# Antibody variants against an EthD domain-containing protein

A phenylalanine on a helix marks this site on the target, an EthD domain-containing protein from Actinomycetes. Nearby lie a proline-rich loop and strands bearing valine and leucine.

Target sequence: MTVKVVGLYGQPADPAGWERRYAEDHLPLAAAIPGLRAQRAAKVHGTADGSESPFYLVGELVFDDVDAVQAGMSSPEGQAAATNFAELAPPGSLLLVVEETFDRTF

Starting antibody Fv: VH: QVHLQQSGAELLRPGTSVKMSCKASGYTLTDYWMGWTKQRPGHGLEWIGDIFLLYGLINYNEKFKGKATLTADKSSSTAYMQFSSLTSEDSAIYYCARSETNILLQKAFAYWGQGTSVTVSS VL: DIILTQDELSNPVTSGESVSISCRSSKSLQNLLAKDALNWFLQRPGQSPQLLIYLASKRASGVSDRFSGSGSGTDFTLEISRVKAEDVGVYYCQQALGSSLTFGGGTKLEIK

Predicted complex (target, then binder):
């Protein structure tokens, strides 16, 4: 079952500066993680009710399974990406490990 | 400069309650874990609980559930811990501490208050 | 319940030497991201605790490179090189796996 490491990034004080560091520093570090199948990032447009979102951006790292996540994250490349995440992440940021239980393409 | 200023020493009678404070400066109170730790004379450190105000998350050591109540006030930048039904075993130094980072996944308390001494007279 | 066990140092340490402090956990401290949720603190006499190491091996801001953490799973070590008088105190390990935290019993370091 496909497993993702999902980064929910809080609101940065300087969005343009934050996006630059994310693109230039974090994305390349995360791309080097062994066993990574896909890397995605999506900027949050807002909440469904129009209220202010606690999150600015959603990042996804896609792996084959939980064992692949643990192997990738235990590598030097995985540790470097995690360190950079900790330095970069705005207040209220979260990391989730999620399992895909259903997938349908139209 | 992150600084945590705790309230002064307390001398209390058994069966009463105490509410101690931890005033935070140099950062935004809501954005980090604030934890509380007990240390009795001649004993080690004992984690009581922590609070992450931004998401209203509160965790307690099972030993202190019903005994300790953690709160925080964003407007005064102050965290509080209340102990009820005091006994001589509650005589200790109580520390507040802020987490190293603002990430919910990492609980490593890097910034400590000076401690509040509580003495429960028998 | 996660129990952390710390051994006592048998003798005071000579200034300038290295010392190792152990911490053993009753259960693996590795999380879903392969990180070991183990912290190290120093409490000097009459002072508040100071964070030295988090995630088993990462030094906290401003902590000397004389301090290093190692180990994984259930067995962890704090190494202190070139021990100085300012290193005197009690060293605590702490597990931070999940929402409930526990400290080890502490290891006292004395210099002769």
């Amino acid at each position: 079952m496909t497993v993702k490491v999902v980064g929910l990034y809080g609101q940065p004080a300087d969005p343009a500066g934050w996006e630059r560091r994310y693109a230039e520093d974090h994305l390349p570090l995360a791309a080097a993680i062994p066993g990574l199948r896909a890397q995605r990032a999506a900027k949050v447009h807002g909440t469904a009710d129009g209220s202010e979102s606690p999150f600015y951006l959603v990042g996804e790292l896609v792996f084959d399974d939980v064992d692949a996540v643990q192997a990738g994250m235990s590598s030097p490349e995985g540790q470097a990406a995690a360190t950079n995440f900790a330095e970069l992440a705005p207040p209220g940021s979260l990391l989730l490990v999620v399992e895909e239980t259903f997938d349908r393409t139209f | 400069q992150v600084h945590l200023q705790q309230s002064g020493a307390e001398l209390l009678r058994p069966g009463t309650s105490v509410k101690m404070s931890c005033k935070a400066s140099g950062y935004t109170l809501t954005d980090y874990w604030m934890g509380w730790t007990k240390q009795r004379p001649g004993h080690g450190l004992e984690w009581i609980g922590d609070i992450f105000l931004l998401y209203g998350l509160i965790n307690y050591n099972e030993k202190f559930k019903g005994k300790a109540t953690l709160t925080a006030d964003k407007s005064s930048s102050t965290a509080y811990m209340q102990f009820s039904s005091l006994t001589s075993e509650d005589s200790a130094i109580y520390y507040c501490a802020r987490s190293e980072t603002n990430i919910l996944l990492q609980k490593a308390f890097a910034y400590w208050g000076q401690g509040t001494s509580v003495t429960v007279s028998s | 319940d996660i129990i952390l066990t710390q051994d006592e140092l048998s003798n005071p340490v000579t200034s300038g030497e290295s010392v190792s402090i152990s911490c053993r956990s009753s259960k693996s401290l590795q999380n879903l991201l392969a990180k070991d949720a183990l912290n190290w603190f120093l409490q000097r006499p009459g002072q508040s605790p100071q964070l030295l190491i988090y995630l088993a091996s990462k030094r906290a801001s401003g902590v000397s490179d004389r301090f290093s953490g190692s180990g994984s799973g259930t067995d962890f070590t704090l190494e202190i090189s070139r021990v100085k008088a300012e290193d005197v105190g009690v060293y605590y390990c702490q597990q931070a796996l999940g929402s409930s935290l526990t400290f080890g019993g502490g290891t006292k370091l004395e210099i002769k």

All structures and binding changes described here are computed predictions, not laboratory measurements. Numbering is sequential along each chain. Antibody residues are marked heavy or light, and unmarked residues are the target's. Each mutant is built on and compared with the template, the best design so far.

## 1. Heavy L104F and light L33D

Heavy L104 in CDR-H3 rests on L94, and light L33 in CDR-L1 touches V5 and L95. Computed binding goes down sharply. The mutant has no reliable pose. A charge among hydrophobic residues or an oversized ring could be responsible.

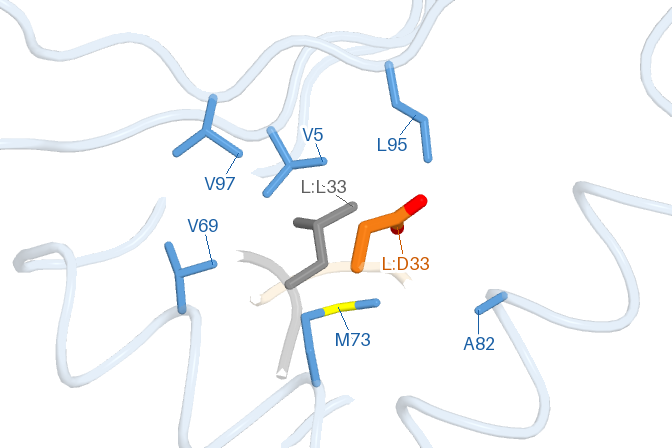
Light L33D is overlaid on the template's pose near V5, M73 and L95, with the old side chain gray, the new one orange and target residues blue. Throughout, dashed lines are the polar contacts of just the one model drawn; a bond that most other predictions lack is treated as absent in the text.

## 2. Light L32W

Light L32 lies against the strand residue V97. With tryptophan, computed binding goes far down. The antibody cannot be placed with confidence, so crowding by the indole is only a guess.

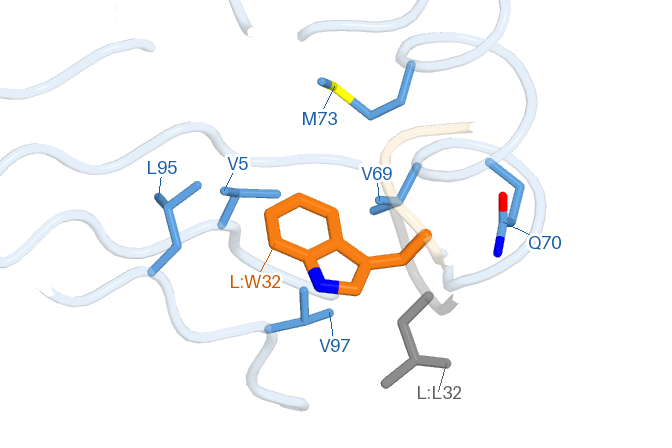
Light L32W is shown with V69, Q70 and V97.

## 3. Heavy I103Y

Heavy I103 in CDR-H3 contacts the helix residues F85 and A86 and the loop residue A89. Computed binding goes down. No dependable pose emerges, but tyrosine may be too large for this corner.

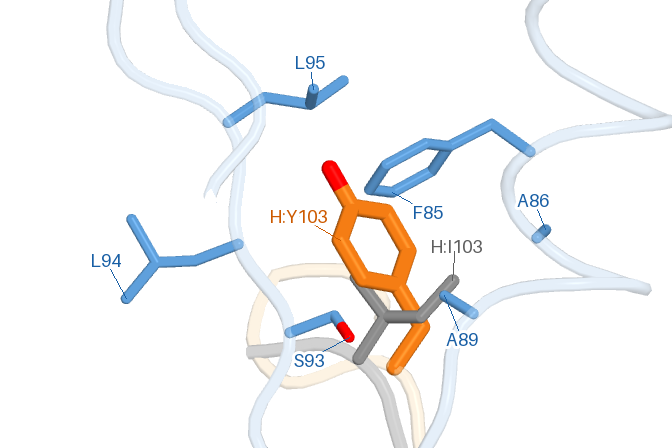
Heavy I103Y appears with F85, A86 and A89.

## 4. Heavy N102Q and light L33F

Heavy N102 touches P91, while light L33 sits on V5 and L95. Computed binding goes up, and this mutant becomes the template.

Heavy Q102 keeps P91, hydrogen-bonds to the A89 backbone and pairs its own backbone with that of G92. Heavy L104 gains a backbone-to-backbone bond with S93, and in CDR-H2, heavy F52 meets G92 and heavy L54 meets P91. Light F33 adds M73 and V97. Better backbone pairing and broader hydrophobic cover may both contribute.

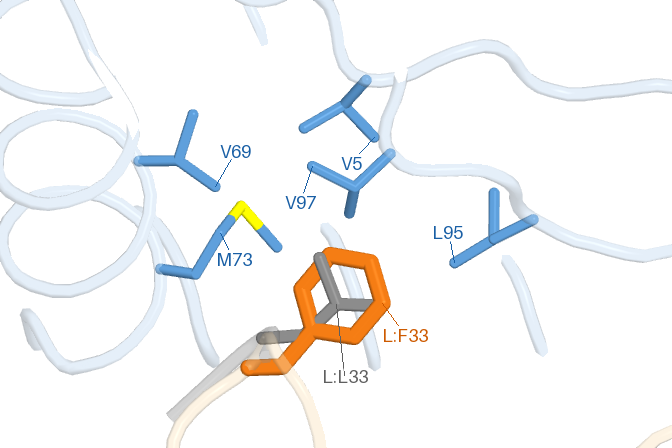
Light L33F is shown among V5, M73, L95 and V97.

## 5. Light F33Y and light K35H

Light F33 covers V5, M73, L95 and V97, and light K35 hydrogen-bonds to Q79. The pair sends computed binding down. The tyrosine loses V5, while the histidine trades Q79 for packing and a backbone hydrogen bond at M73. A hydroxyl may suit this nonpolar patch poorly, though either mutation could be at fault.

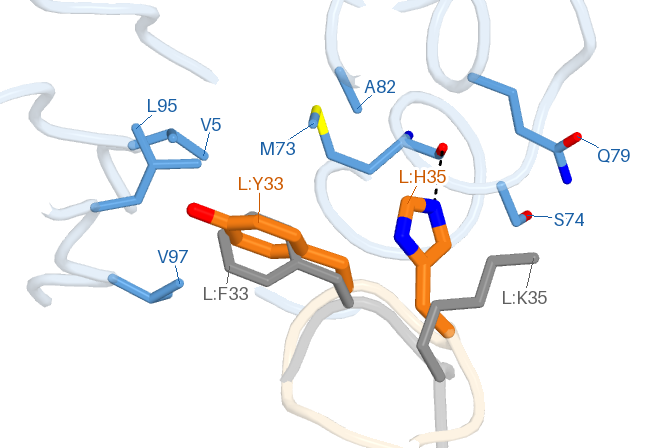
Light F33Y and light K35H appear with V5, M73 and Q79.

## 6. Heavy I103T

In this template, heavy I103 leans on F85 and A86. Computed binding goes down with threonine. It only grazes F85, A89 and S93, while heavy L105 picks up F85 and L95. The loop may settle less favorably with these particular neighbors.

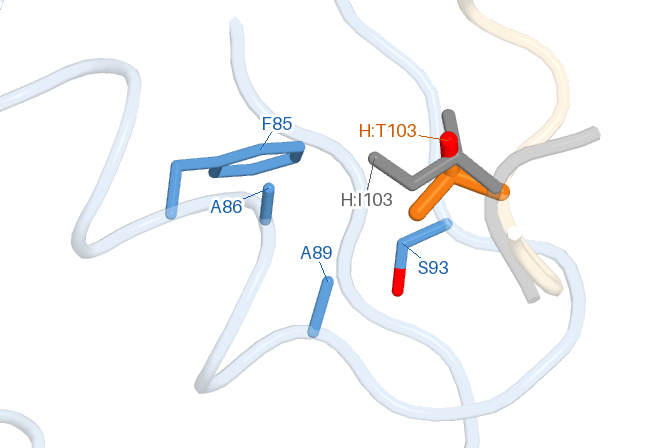
Heavy I103T is shown beside F85, A86, A89 and S93.

## 7. Heavy L105Q

Heavy L105 in CDR-H3 contacts L94. Computed binding goes up, and the mutation is carried forward. Glutamine retains L94 and adds a hydrogen bond to the L95 backbone. Its amide probably satisfies an exposed polar group on the strand, which leucine cannot do.

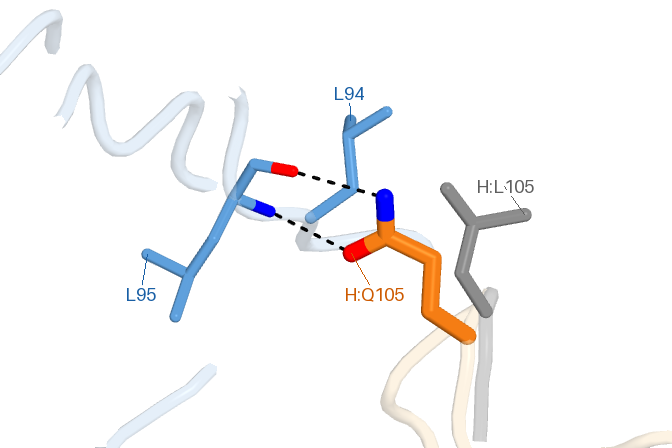
Heavy L105Q appears with L94 and L95.

## 8. Heavy Q102N

Heavy Q102 touches P90 and P91 and bonds to the backbones of A89 and G92. Restoring asparagine brings computed binding down. Of those contacts only P91 remains, and the bonds from heavy L104 to S93 and light K58 to T83 also disappear. This lone reversal shows that glutamine contributes, probably because its extra methylene helps align CDR-H3 with the target loop.

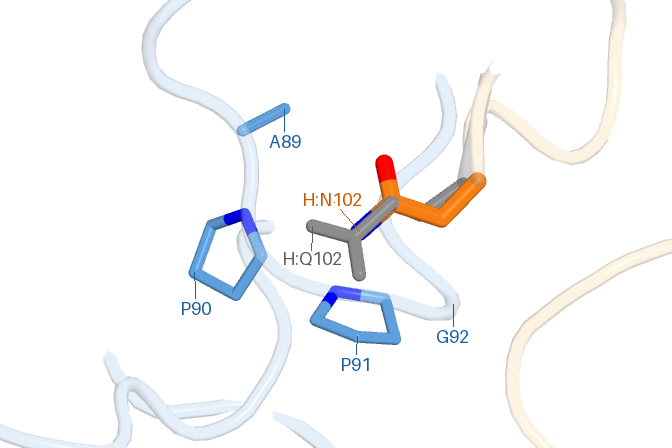
Heavy Q102N is shown with A89, P90, P91 and G92.

## 9. Heavy I103A

Heavy I103 sits against F85, A86 and A89. Computed binding holds about level, and the template stays. Alanine makes only glancing contacts, heavy L104 gains G92, and heavy Q102 loses its bond to A89. Neither that bond nor isoleucine's bulk appears essential here.

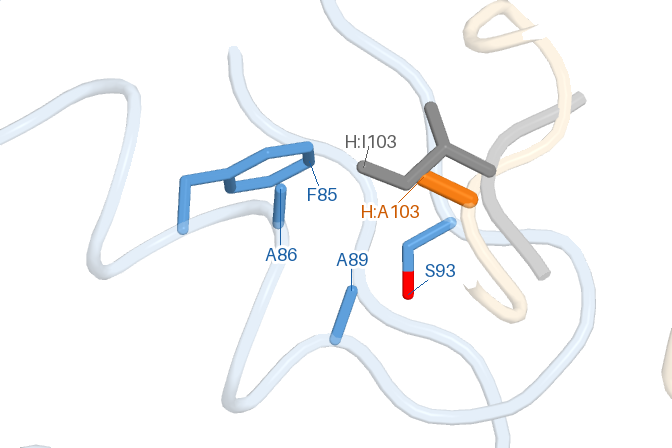
Heavy I103A appears beside F85, A86 and A89.

## 10. Light K35F

Light K35 in CDR-L1 lies along Q79 and hydrogen-bonds to it. Computed binding goes up, making this the new template. The ring spans M73, Q79 and A82. The light L32 backbone gains a bond to Q70, and light K58 switches its bond from T83 to Q79. This helical surface likely rewards a broad nonpolar side chain.

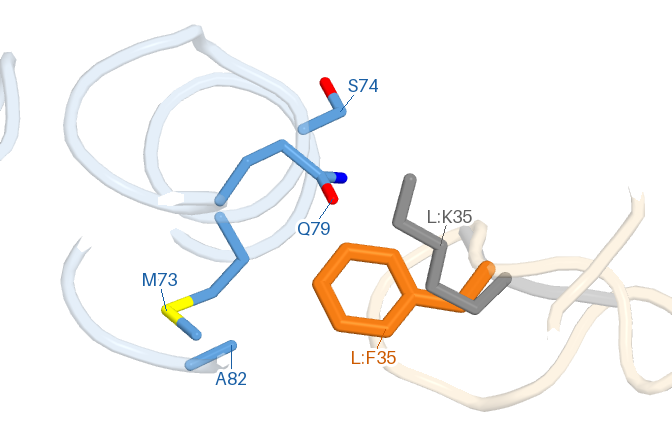
Light K35F is shown with M73, Q79 and A82.

## 11. Heavy I103Y and heavy Q105K

Heavy I103 contacts F85, A86 and A89, while heavy Q105 touches L94 and bonds to the L95 backbone. Computed binding goes down steeply.

Tyrosine keeps F85 but reaches toward S93, L94 and L95, and lysine merely brushes L94. The backbone bonds to G92, S93 and L95 vanish, as does the light L32 bond to Q70. The bulky ring and the missing amide may together pull CDR-H3 out of register.

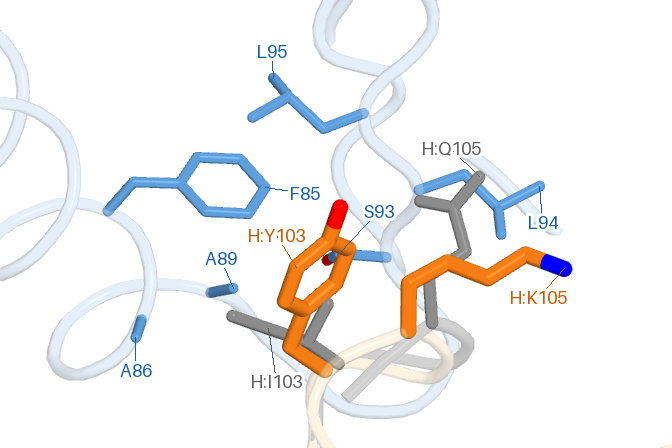
Heavy I103Y and heavy Q105K appear with F85, S93, L94 and L95.

## 12. Heavy T101G and heavy I103T

Heavy T101 skims A86, and heavy I103 rests on F85, A86 and A89. Computed binding goes up, so both mutations enter the template.

Glycine has no steady contact, and heavy T103 meets F85 and S93. Heavy Y55 gains P54 and heavy L104 gains G92, while heavy Q102 releases P90 and light K58 loses its Q79 bond. Since the same threonine is unfavorable in mutant 6, context seems to matter. Glycine's flexibility may help it settle, but the templates also differ at heavy 105 and light 35.

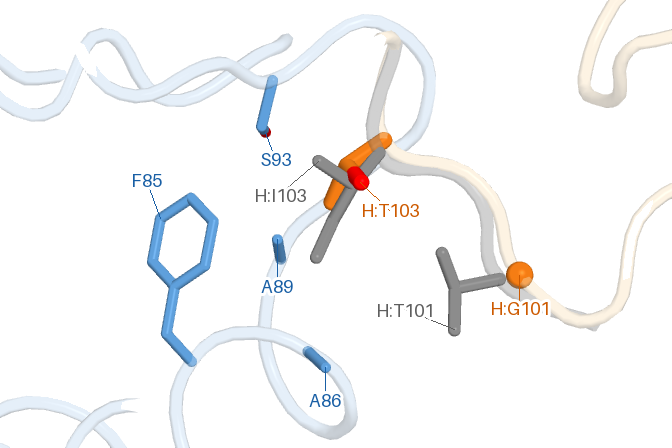
Heavy T101G and heavy I103T are shown with F85, A86 and S93.

## 13. Light A34T

Light A34 makes faint contact with Q70 and S74. Computed binding is essentially unchanged, and alanine stays. Threonine sits more fully against Q70, but this contact is probably too peripheral to matter.

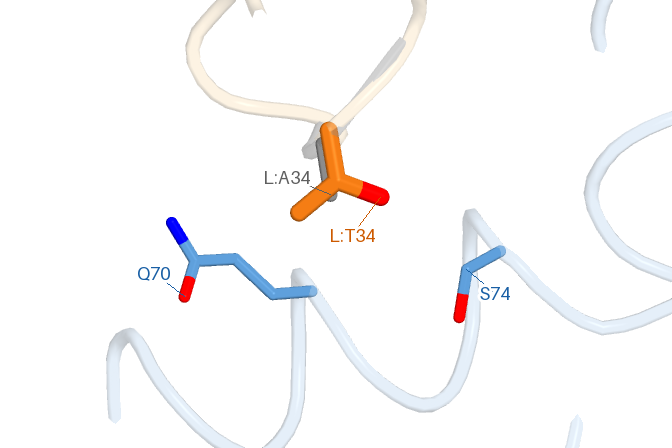
Light A34T appears beside Q70 and S74.

## 14. Light F33V

Light F33 spans V5, V69, M73, L95 and V97. Valine leaves computed binding about the same and is not adopted. It retains only V5 and M73, but the light N31 backbone bonds to Q70, and light A34 meets Q70 and M73. These neighbors may compensate for the missing ring.

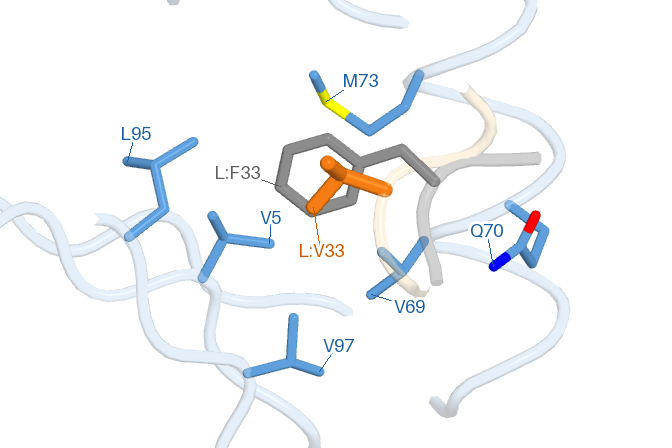
Light F33V is shown with V5, Q70 and M73.

## 15. Heavy Y55L and light F35W

Heavy Y55 in CDR-H2 touches P54 and G92 and bonds to the G92 backbone, while light F35 covers M73, Q79 and A82. Computed binding hardly moves, so the template stands.

Leucine loses the bond and most of the contact. Tryptophan lies on M73 and A82 and bonds to the M73 backbone, and light K58 regains Q79. Losses and gains may cancel, or both mutations may be neutral.

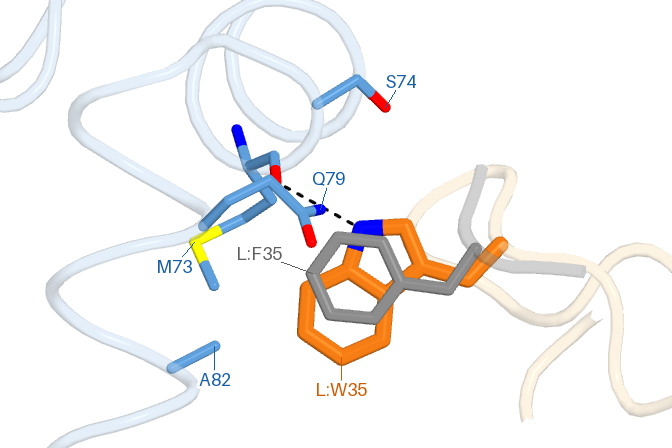
Light F35W appears with M73, Q79 and A82.

## 16. Heavy Q105L and light F33I

Heavy Q105 contacts L94 and L95 and bonds to the L95 backbone. Light F33 covers V5, V69, M73, L95 and V97. Computed binding goes down by a wide margin.

The pose shifts: heavy L105 moves to A82 and A86, light I33 keeps only M73, and CDR-H2 exchanges several contacts. Losing the amide may free the loop to slide, although the light mutation could share the blame.

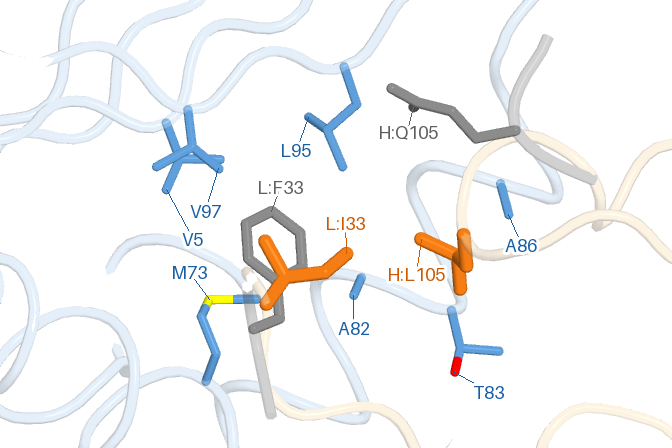
Heavy Q105L and light F33I are shown with M73, A82, A86 and L95.

## The final design and what the target wants

Mutant 12 ranks highest, with computed binding far above that of the start. It carries heavy T101G, N102Q, I103T and L105Q, together with light L33F and K35F.

Final sequence: VH: QVHLQQSGAELLRPGTSVKMSCKASGYTLTDYWMGWTKQRPGHGLEWIGDIFLLYGLINYNEKFKGKATLTADKSSSTAYMQFSSLTSEDSAIYYCARSEGQTLQQKAFAYWGQGTSVTVSS VL: DIILTQDELSNPVTSGESVSISCRSSKSLQNLFAFDALNWFLQRPGQSPQLLIYLASKRASGVSDRFSGSGSGTDFTLEISRVKAEDVGVYYCQQALGSSLTFGGGTKLEIK

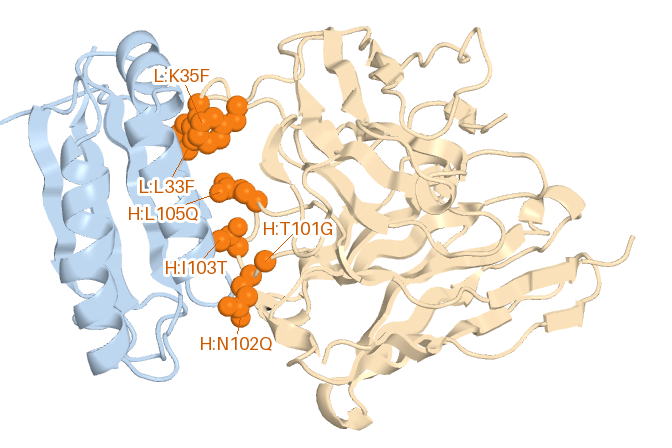
The whole final complex shows the target in pale blue and the antibody in pale orange, with side chains that differ from the start as orange spheres.

The predictions favor a CDR-H3 that hydrogen-bonds along the target backbone at G92, S93 and L95. Glutamine at heavy 102 and heavy 105 has the clearest support, with heavy L104 between them resting on L94. Beside F85, they favor a modest side chain at heavy 103, with threonine beneficial only in the mutant that also has heavy G101.

In CDR-L1, they favor hydrophobic cover: leucine at light 32 on V97, phenylalanine or valine at light 33 on V5 and M73, and an aromatic ring at light 35 on M73 and A82. Light 34 accepts alanine or threonine.

They disfavor tryptophan at light 32, tyrosine at heavy 103, shortening heavy Q102 and removing the heavy Q105 amide. Polar groups at light 33 and phenylalanine at heavy 104 also look risky, though that evidence comes only from double mutants.